User: An exposed tryptophan sits on a helix of my target, a BON domain-containing protein from Micromonospora. How does this antibody Fv meet it?

Target: MTYPWFFPHEFPSLFETRPTSEDARLACRLLDRMQRDPLLRHERICIEVQNRVVILDGVVSSAEVSAAAHDRAWSTPGVHDVNNRLRASAD

Starting design: VH: QVQLKESGPGLVAPSQSLSITCTVSGFSLSLYFVHWVRQPPGKGLEWLGVILTGGITHYNSALMSRVSISKDNSKSQVFLKMKSLQTDDTAMYYCARLAGGTTSSYYKMAYWGQGTSVTVSS VL: QAVVTQESALTTSPGETVTLTCRSSTGDVAVAPYANWVQEKPDHLFTGLIGGRLNRLPGVPARFSGSLIGDKAALTITGAQTEDEAIYFCALRQDARYVFGGGTKLTVL

This is the structural model for those sequences.
Amino acid sequence: MTYPWFFPHEFPSLFETRPTSEDARLACRLLDRMQRDPLLRHERICIEVQNRVVILDGVVSSAEVSAAAHDRAWSTPGVHDVNNRLRASAD
Amino acid sequence: QVQLKESGPGLVAPSQSLSITCTVSGFSLSLYFVHWVRQPPGKGLEWLGVILTGGITHYNSALMSRVSISKDNSKSQVFLKMKSLQTDDTAMYYCARLAGGTTSSYYKMAYWGQGTSVTVSS
Amino acid sequence: QAVVTQESALTTSPGETVTLTCRSSTGDVAVAPYANWVQEKPDHLFTGLIGGRLNRLPGVPARFSGSLIGDKAALTITGAQTEDEAIYFCALRQDARYVFGGGTKLTVL
């Protein structure tokens, strides 16, 4: 079965809700930090922020990558909580 | 049956360094954050810092030049180091499992160690 | 850095309702995550009472409740008991960081 970032999580339902300006700024900060992290910059991670809750979704290459993404989300100024839905590839 | 237990030196001379070990059981350090908090005698709680699941650390900005947190997941141990101690660093030192980790943490102020007393005196 | 302010001491009697408050110098305690409440009893025994969604933590007696009053966080003990004599700390969290209040000493006479 194809992993969900090709299905509901890749389609724009994450961006159909109207995030606050604070949520949008938080998402931008997180995206920038992930792009600068060698463990994360090549991973396909979907990010949604609502009411300063970060939702991470997608398939990543390892449990180590999932933990790194989780830590980056929690390290982002202004985050209230992180819902980590990432799954690691079976390898 | 989550437990945290601090072990430290008790007495430290001024200008010396402090090392405290927090040994945890009932949960994995790869899945949960561990925080350090201290309480000077007769005063409130002061948050010192946190180590995240992947090893990223954050510190109280007032203390960040003197505080270092590290861990060894395989030994279930978290380490607090603090340098250049002065008498006003005398306190009870606690490790705690608070916010963070694999689940929502809004309600996770439940697991504290018993604390270890550190006295900075000549 | 934020300063979290609490009453230094309050006195109540068994059976009465008492409310402890918490406010922040830089943050709005009325926005999630809300203030956490922690009880300290003798011999440095810390027990979490109220979490960041105003939720009572498991095992905490129903007489404890968290709420918001204006721009302050509040801990209410409805029908205080003598064993509730303790120090109560308010803790604010933003991202992975915490700031604690100075604590309120509650005396039950």

Model: All structures and outcomes here are unverified predictions, computed rather than measured. Numbering runs sequentially along each chain. The tryptophan, target W74, lies against heavy-chain F33 and light-chain R93. Heavy-chain CDR2 meets target D71 on the same helix, while the light chain reaches target V79, H80 and D81.

User: Is heavy-chain G54E/T102G with light-chain D95R expected to enhance or reduce affinity?

Model: It is expected to reduce it sharply. Originally, the heavy-chain G54 backbone hydrogen-bonds to target D71, and the light-chain D95 backbone to target V79. The variant cannot be placed reliably, so repulsion between the new glutamate and target D71 is only a possibility.

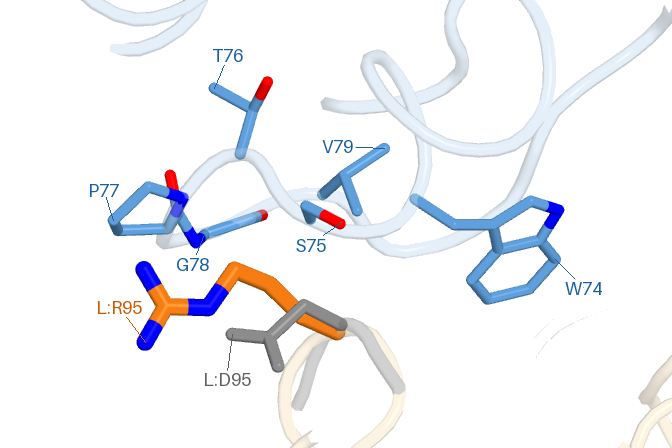
Light-chain D95R overlaid on the earlier pose near target P77 and V79, with the old side chain gray, the new orange and the target blue. Only one of the repeated predictions is pictured each time, with dashes for its possible hydrogen bonds; the text follows the consensus of the predictions, so the two can differ.

User: Would heavy-chain F33Y/T53V with light-chain A32Q/D95R beat the running best?

Model: Probably not; it would fall far short. Valine lacks the hydroxyl through which heavy-chain T53 bonds to target D71. That may matter, but the new arrangement is uncertain and no substitution is isolated.

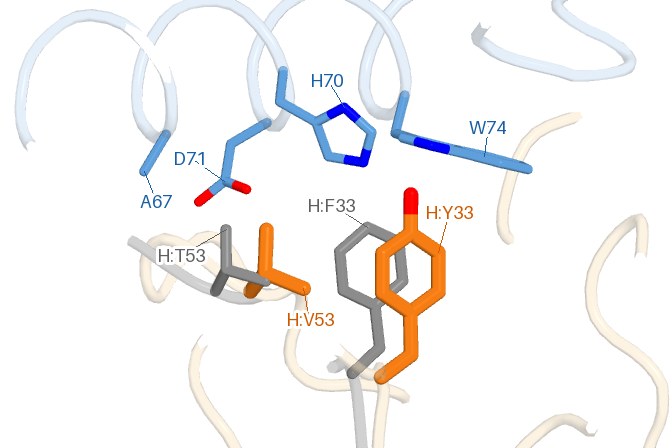
Heavy-chain F33Y/T53V overlaid on the earlier pose near target H70, D71 and W74.

User: Is heavy-chain L52K/G101T with light-chain P33S/A96I likely to strengthen binding?

Model: No, it is predicted to weaken it greatly. Heavy-chain L52 and light-chain P33 rest against target D71 and H80 respectively, and the heavy-chain G101 backbone bonds to target H70. Without a dependable pose, the cause stays unresolved.

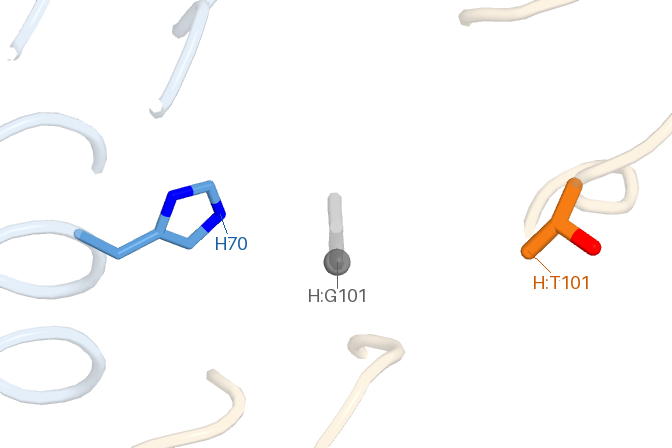
Heavy-chain G101T overlaid on the earlier pose beside target H70.

User: Evaluate heavy-chain F33H/I56S with light-chain A32F against the running best.

Model: It probably outperforms it by far, and becomes the running best. Heavy-chain H33 keeps a ring against target W74 and adds a hydrogen bond to target H70. Heavy-chain S56 gives up target R72 but bonds to D71 through both backbone and hydroxyl. Light-chain 32 still only grazes target H80, while heavy-chain T102 gains a backbone pairing with target N84. The added polar contacts plausibly share the credit.

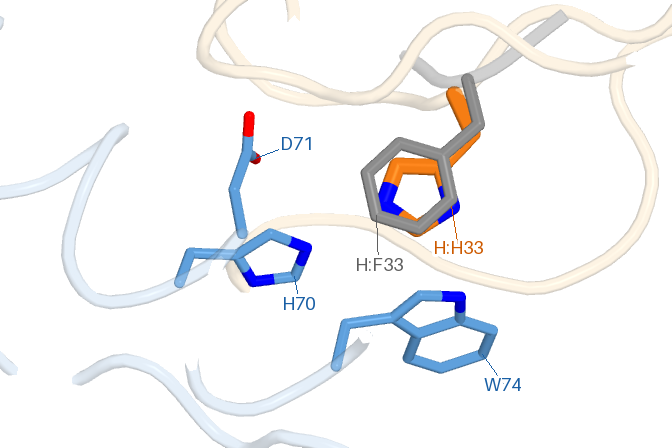
Heavy-chain F33H beside target H70, D71 and W74.

User: Briefly: heavy-chain L52D/G101D/T103R with light-chain A96F, and binding?

Model: Predicted to impair it badly. Heavy-chain L52 lies against target D71 and W74, where aspartate would presumably offer less nonpolar surface and an unwelcome charge. No trustworthy pose emerges to confirm that.

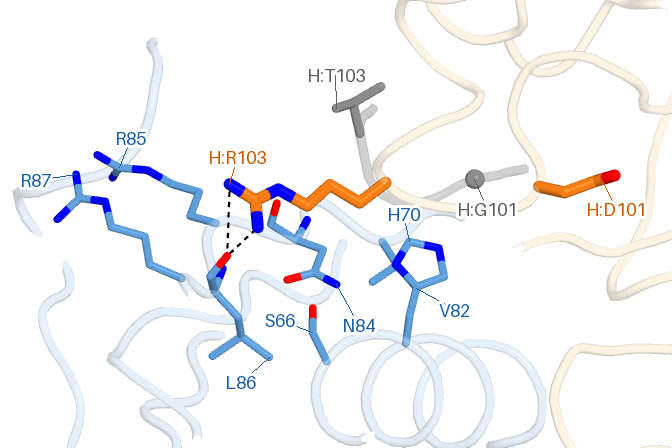
Heavy-chain G101D/T103R near target H70, N84 and R85.

User: Should heavy-chain S104Q/S105Y with light-chain R93V raise or lower affinity?

Model: It is expected to lower it steeply. Heavy-chain S105 bonds to target D81, and light-chain R93 covers target W74 while bonding to the V79 and H80 backbone. Valine cannot supply those bonds, though the variant's own contacts are unclear.

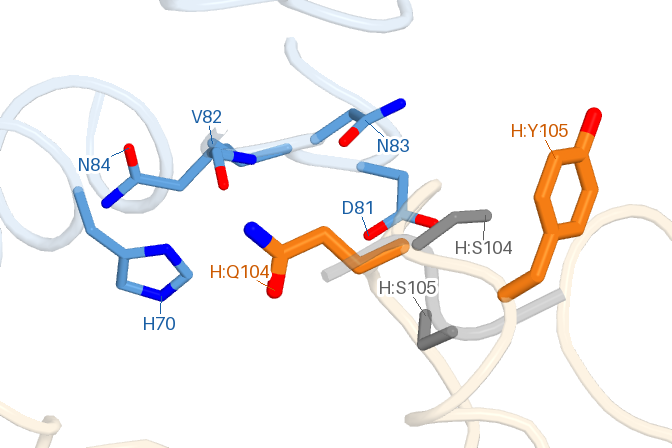
Heavy-chain S104Q/S105Y overlaid on the earlier pose near target D81 and N83.

User: If built, would heavy-chain S104R/Y106L with light-chain D95G/A96S beat the running best?

Model: Probably not; it would trail far behind. Heavy-chain 106 loses its packing against target D81, and light-chain 95 leaves target P77. The antibody repositions and loses backbone bonds to target D71 and N84, suggesting that the disturbance spreads across the site.

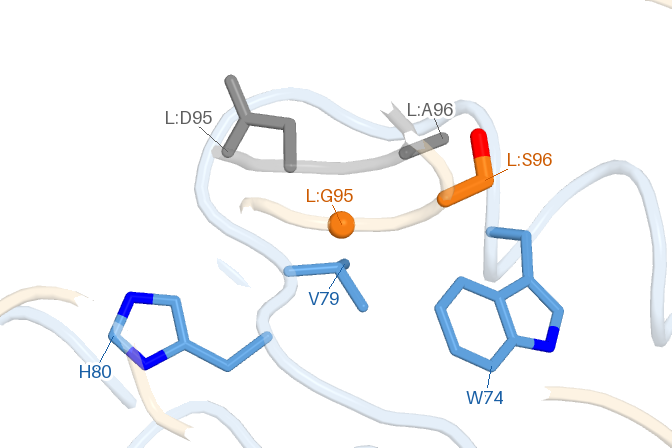
Light-chain D95G/A96S near target W74, V79 and H80, with the old binder overlaid on the new pose.

User: Is heavy-chain L52F/G55S/G100P/Y106H likely to tighten binding?

Model: No, modelled binding is much weaker. Heavy-chain 52 and 55 keep their contacts, and P100 settles against target W74. However, heavy-chain 106 leaves target D81, the antibody moves, and the backbone pairing with target N84 disappears. Those losses may outweigh the added packing.

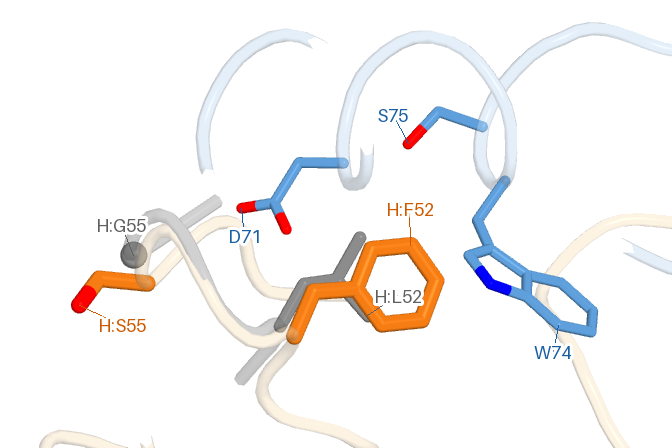
Heavy-chain L52F/G55S beside target D71, W74 and S75.

User: How does heavy-chain T53L/S56I with light-chain R53T compare with the running best?

Model: It probably outperforms it, and is carried forward. Both heavy-chain positions surrender side-chain bonds to target D71 but keep their backbone bonds, and isoleucine regains target R72. Light-chain 53 has no lasting contact before or after. The backbone apparently satisfies the aspartate well enough to permit nonpolar side chains.

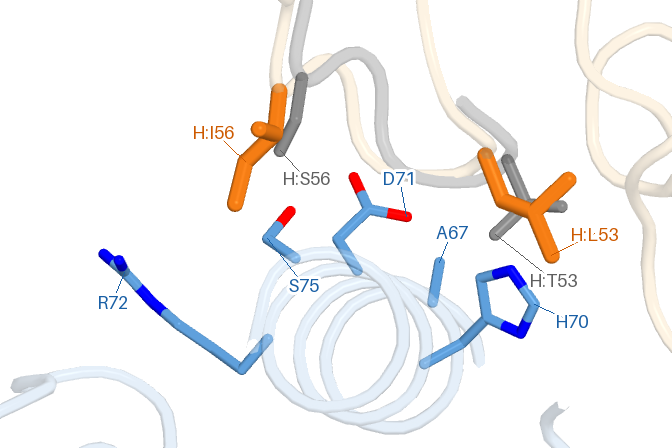
Heavy-chain T53L/S56I beside target H70, D71 and R72.

User: In brief, what does heavy-chain I56T/S104Y/S105T do to binding?

Model: Little or no predicted effect, so the running best stays. Heavy-chain T56 trades target R72 for another bond to D71, Y104 reaches target F11, V53 and N83, and T105 retains the backbone bond to target D81. The antibody shifts and sheds some packing against target W74 and P77, perhaps cancelling the gains.

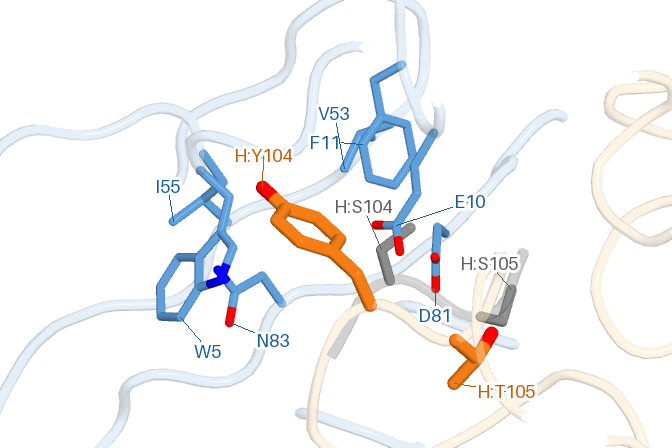
Heavy-chain S104Y/S105T near target F11, V53, D81 and N83, with the old binder overlaid on the new pose.

User: Is heavy-chain L53H/G54D/T103I with light-chain P33V expected to enhance or reduce affinity?

Model: Expected to reduce it greatly. The heavy-chain 53 and 54 backbones bond to target D71 in the running best. The variant's placement is unreliable, but an acid at heavy-chain 54 again accompanies a loss, consistent with repulsion.

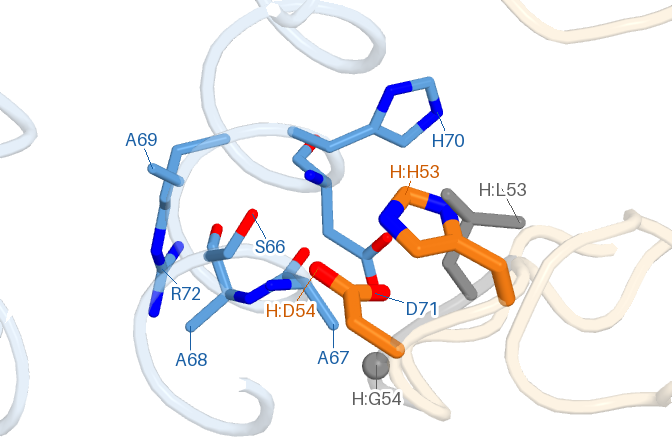
Heavy-chain L53H/G54D overlaid on the earlier pose near target A67, H70 and D71.

User: Would heavy-chain G55Q/T103R/S104N with light-chain R93F outdo the running best?

Model: Probably not; it would fall well short. Light-chain F93 still meets target W74 but loses the bond to the H80 backbone. In the altered pose, heavy-chain R103 touches target N83 but approaches the likewise positive target R85. Either could hurt.

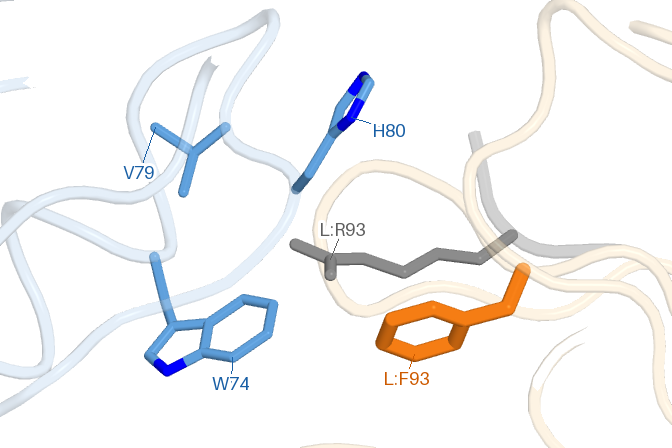
Light-chain R93F beside target W74, V79 and H80.

User: Is heavy-chain L53A/I56V/Y106M with light-chain Y34M likely to strengthen binding?

Model: No, computed binding is far weaker. Heavy-chain A53 loses packing against target H70 and its bond to D71, while light-chain M34 loses the bond to the target H80 backbone. The antibody shifts, and heavy-chain H33 stops bonding to target H70. New packing by heavy-chain M106 against target D81 and N83 seems insufficient compensation.

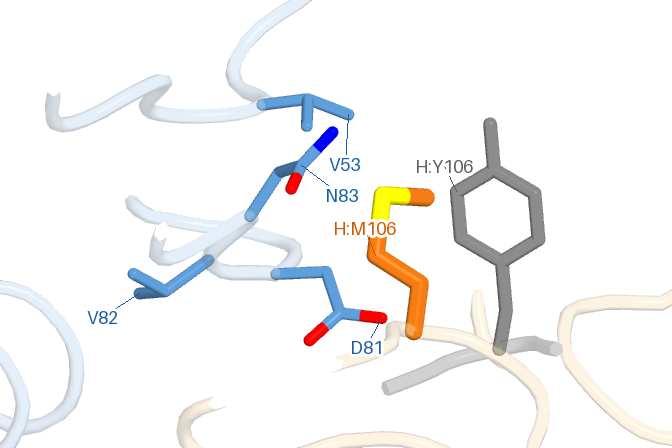
Heavy-chain Y106M near target D81 and N83, with the old binder overlaid on the new pose.

User: Evaluate heavy-chain I56V/T102I with light-chain V31E/Q94H.

Model: It probably outperforms the running best, and replaces it. Heavy-chain 102, previously marginal, now lies against target N84 and pairs with its backbone. Isoleucine favors extended conformations, which may suit this strand. Heavy-chain V56 keeps target D71 but releases R72. The light-chain substitutions make little or no contact, though their contribution cannot be excluded.

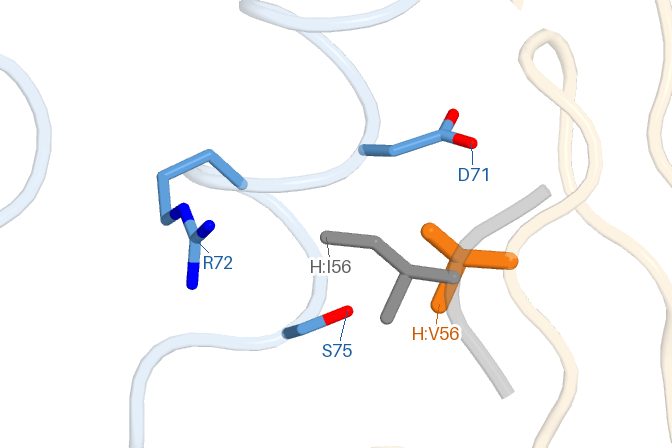
Heavy-chain I56V beside target D71, R72 and S75.

User: Briefly: heavy-chain L53S/V56I/G101S/I102T, and binding?

Model: Predicted to impair it severely. Heavy-chain S53 bonds to target D71 through its hydroxyl instead of its backbone, and leaves target H70. Heavy-chain T102 and S105 lose backbone bonds to target N84 and D81 respectively, so the hold on both helix and strand seems to loosen.

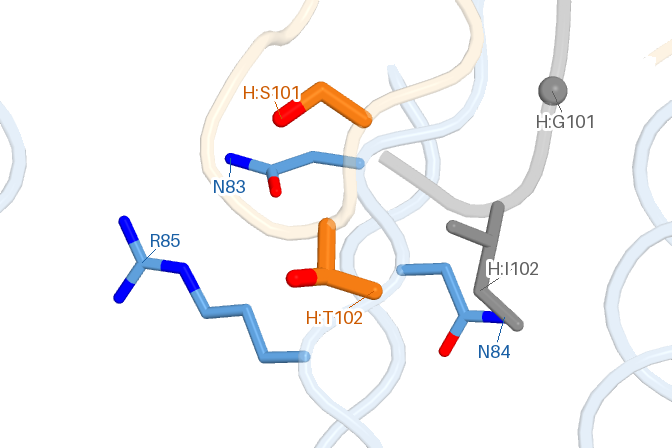
Heavy-chain G101S/I102T near target N83, N84 and R85, with the old binder overlaid on the new pose.

User: Should heavy-chain L52F/G101D with light-chain R93L enhance or reduce affinity?

Model: A large reduction is expected. Light-chain L93 merely brushes target H80, whereas arginine covers W74 and bonds to the target backbone at W74, V79 and H80. Heavy-chain F52 keeps target W74 but loses D71, and heavy-chain D101 finds no stable partner. Losing the arginine is a plausible cause, though not an isolated one.

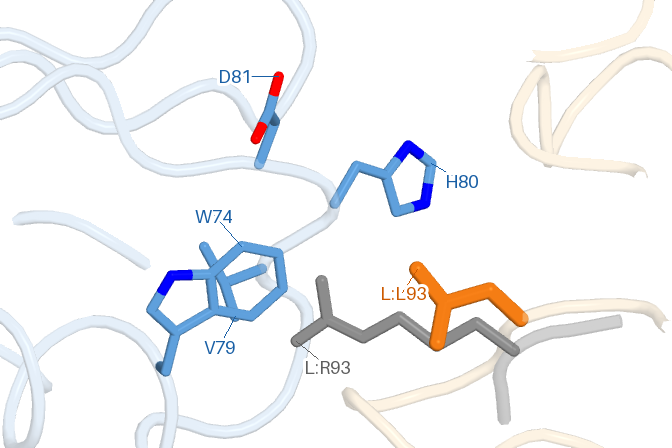
Light-chain R93L beside target W74, V79, H80 and D81.

User: Which design is best overall?

Model: The one carrying heavy-chain F33H/T53L/I56V/T102I and light-chain V31E/A32F/R53T/Q94H. It is predicted to bind far better than the start, with a confidently modelled interface.

Its sequence: VH: QVQLKESGPGLVAPSQSLSITCTVSGFSLSLYHVHWVRQPPGKGLEWLGVILLGGVTHYNSALMSRVSISKDNSKSQVFLKMKSLQTDDTAMYYCARLAGGITSSYYKMAYWGQGTSVTVSS VL: QAVVTQESALTTSPGETVTLTCRSSTGDVAEFPYANWVQEKPDHLFTGLIGGTLNRLPGVPARFSGSLIGDKAALTITGAQTEDEAIYFCALRHDARYVFGGGTKLTVL

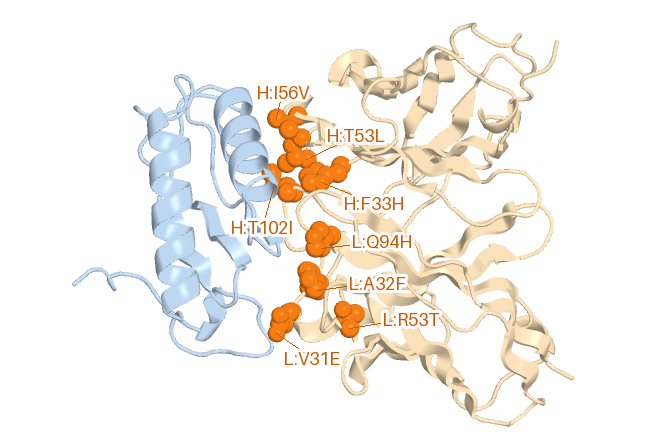
The final complex, with the target pale blue, the binder pale orange and side chains that differ from the start as orange spheres.

User: What does this target want from a binder?

Model: Along the helix, the predictions favor backbone hydrogen bonds from heavy-chain 53 through 56 to target D71, with leucine at 53, glycines at 54 and 55, and a branched residue such as valine at 56. Heavy-chain H33 offers a polar ring to target H70 and W74, heavy-chain L52 adds nonpolar cover, and heavy-chain H58 bonds to target S75.

Along the loop and strand, they favor arginine at light-chain 93, which can both cover target W74 and donate bonds to the nearby backbone. Light-chain P33, Y34 and D95 support target H80, D81 and P77. Heavy-chain I102 pairs with target N84, and the small, polar heavy-chain S105 bonds to target D81.

They disfavor acids in heavy-chain CDR2 beside target D71, positive charge near target R85, and nonpolar replacements for light-chain R93. Because every design combines substitutions, these single-position preferences remain inferences.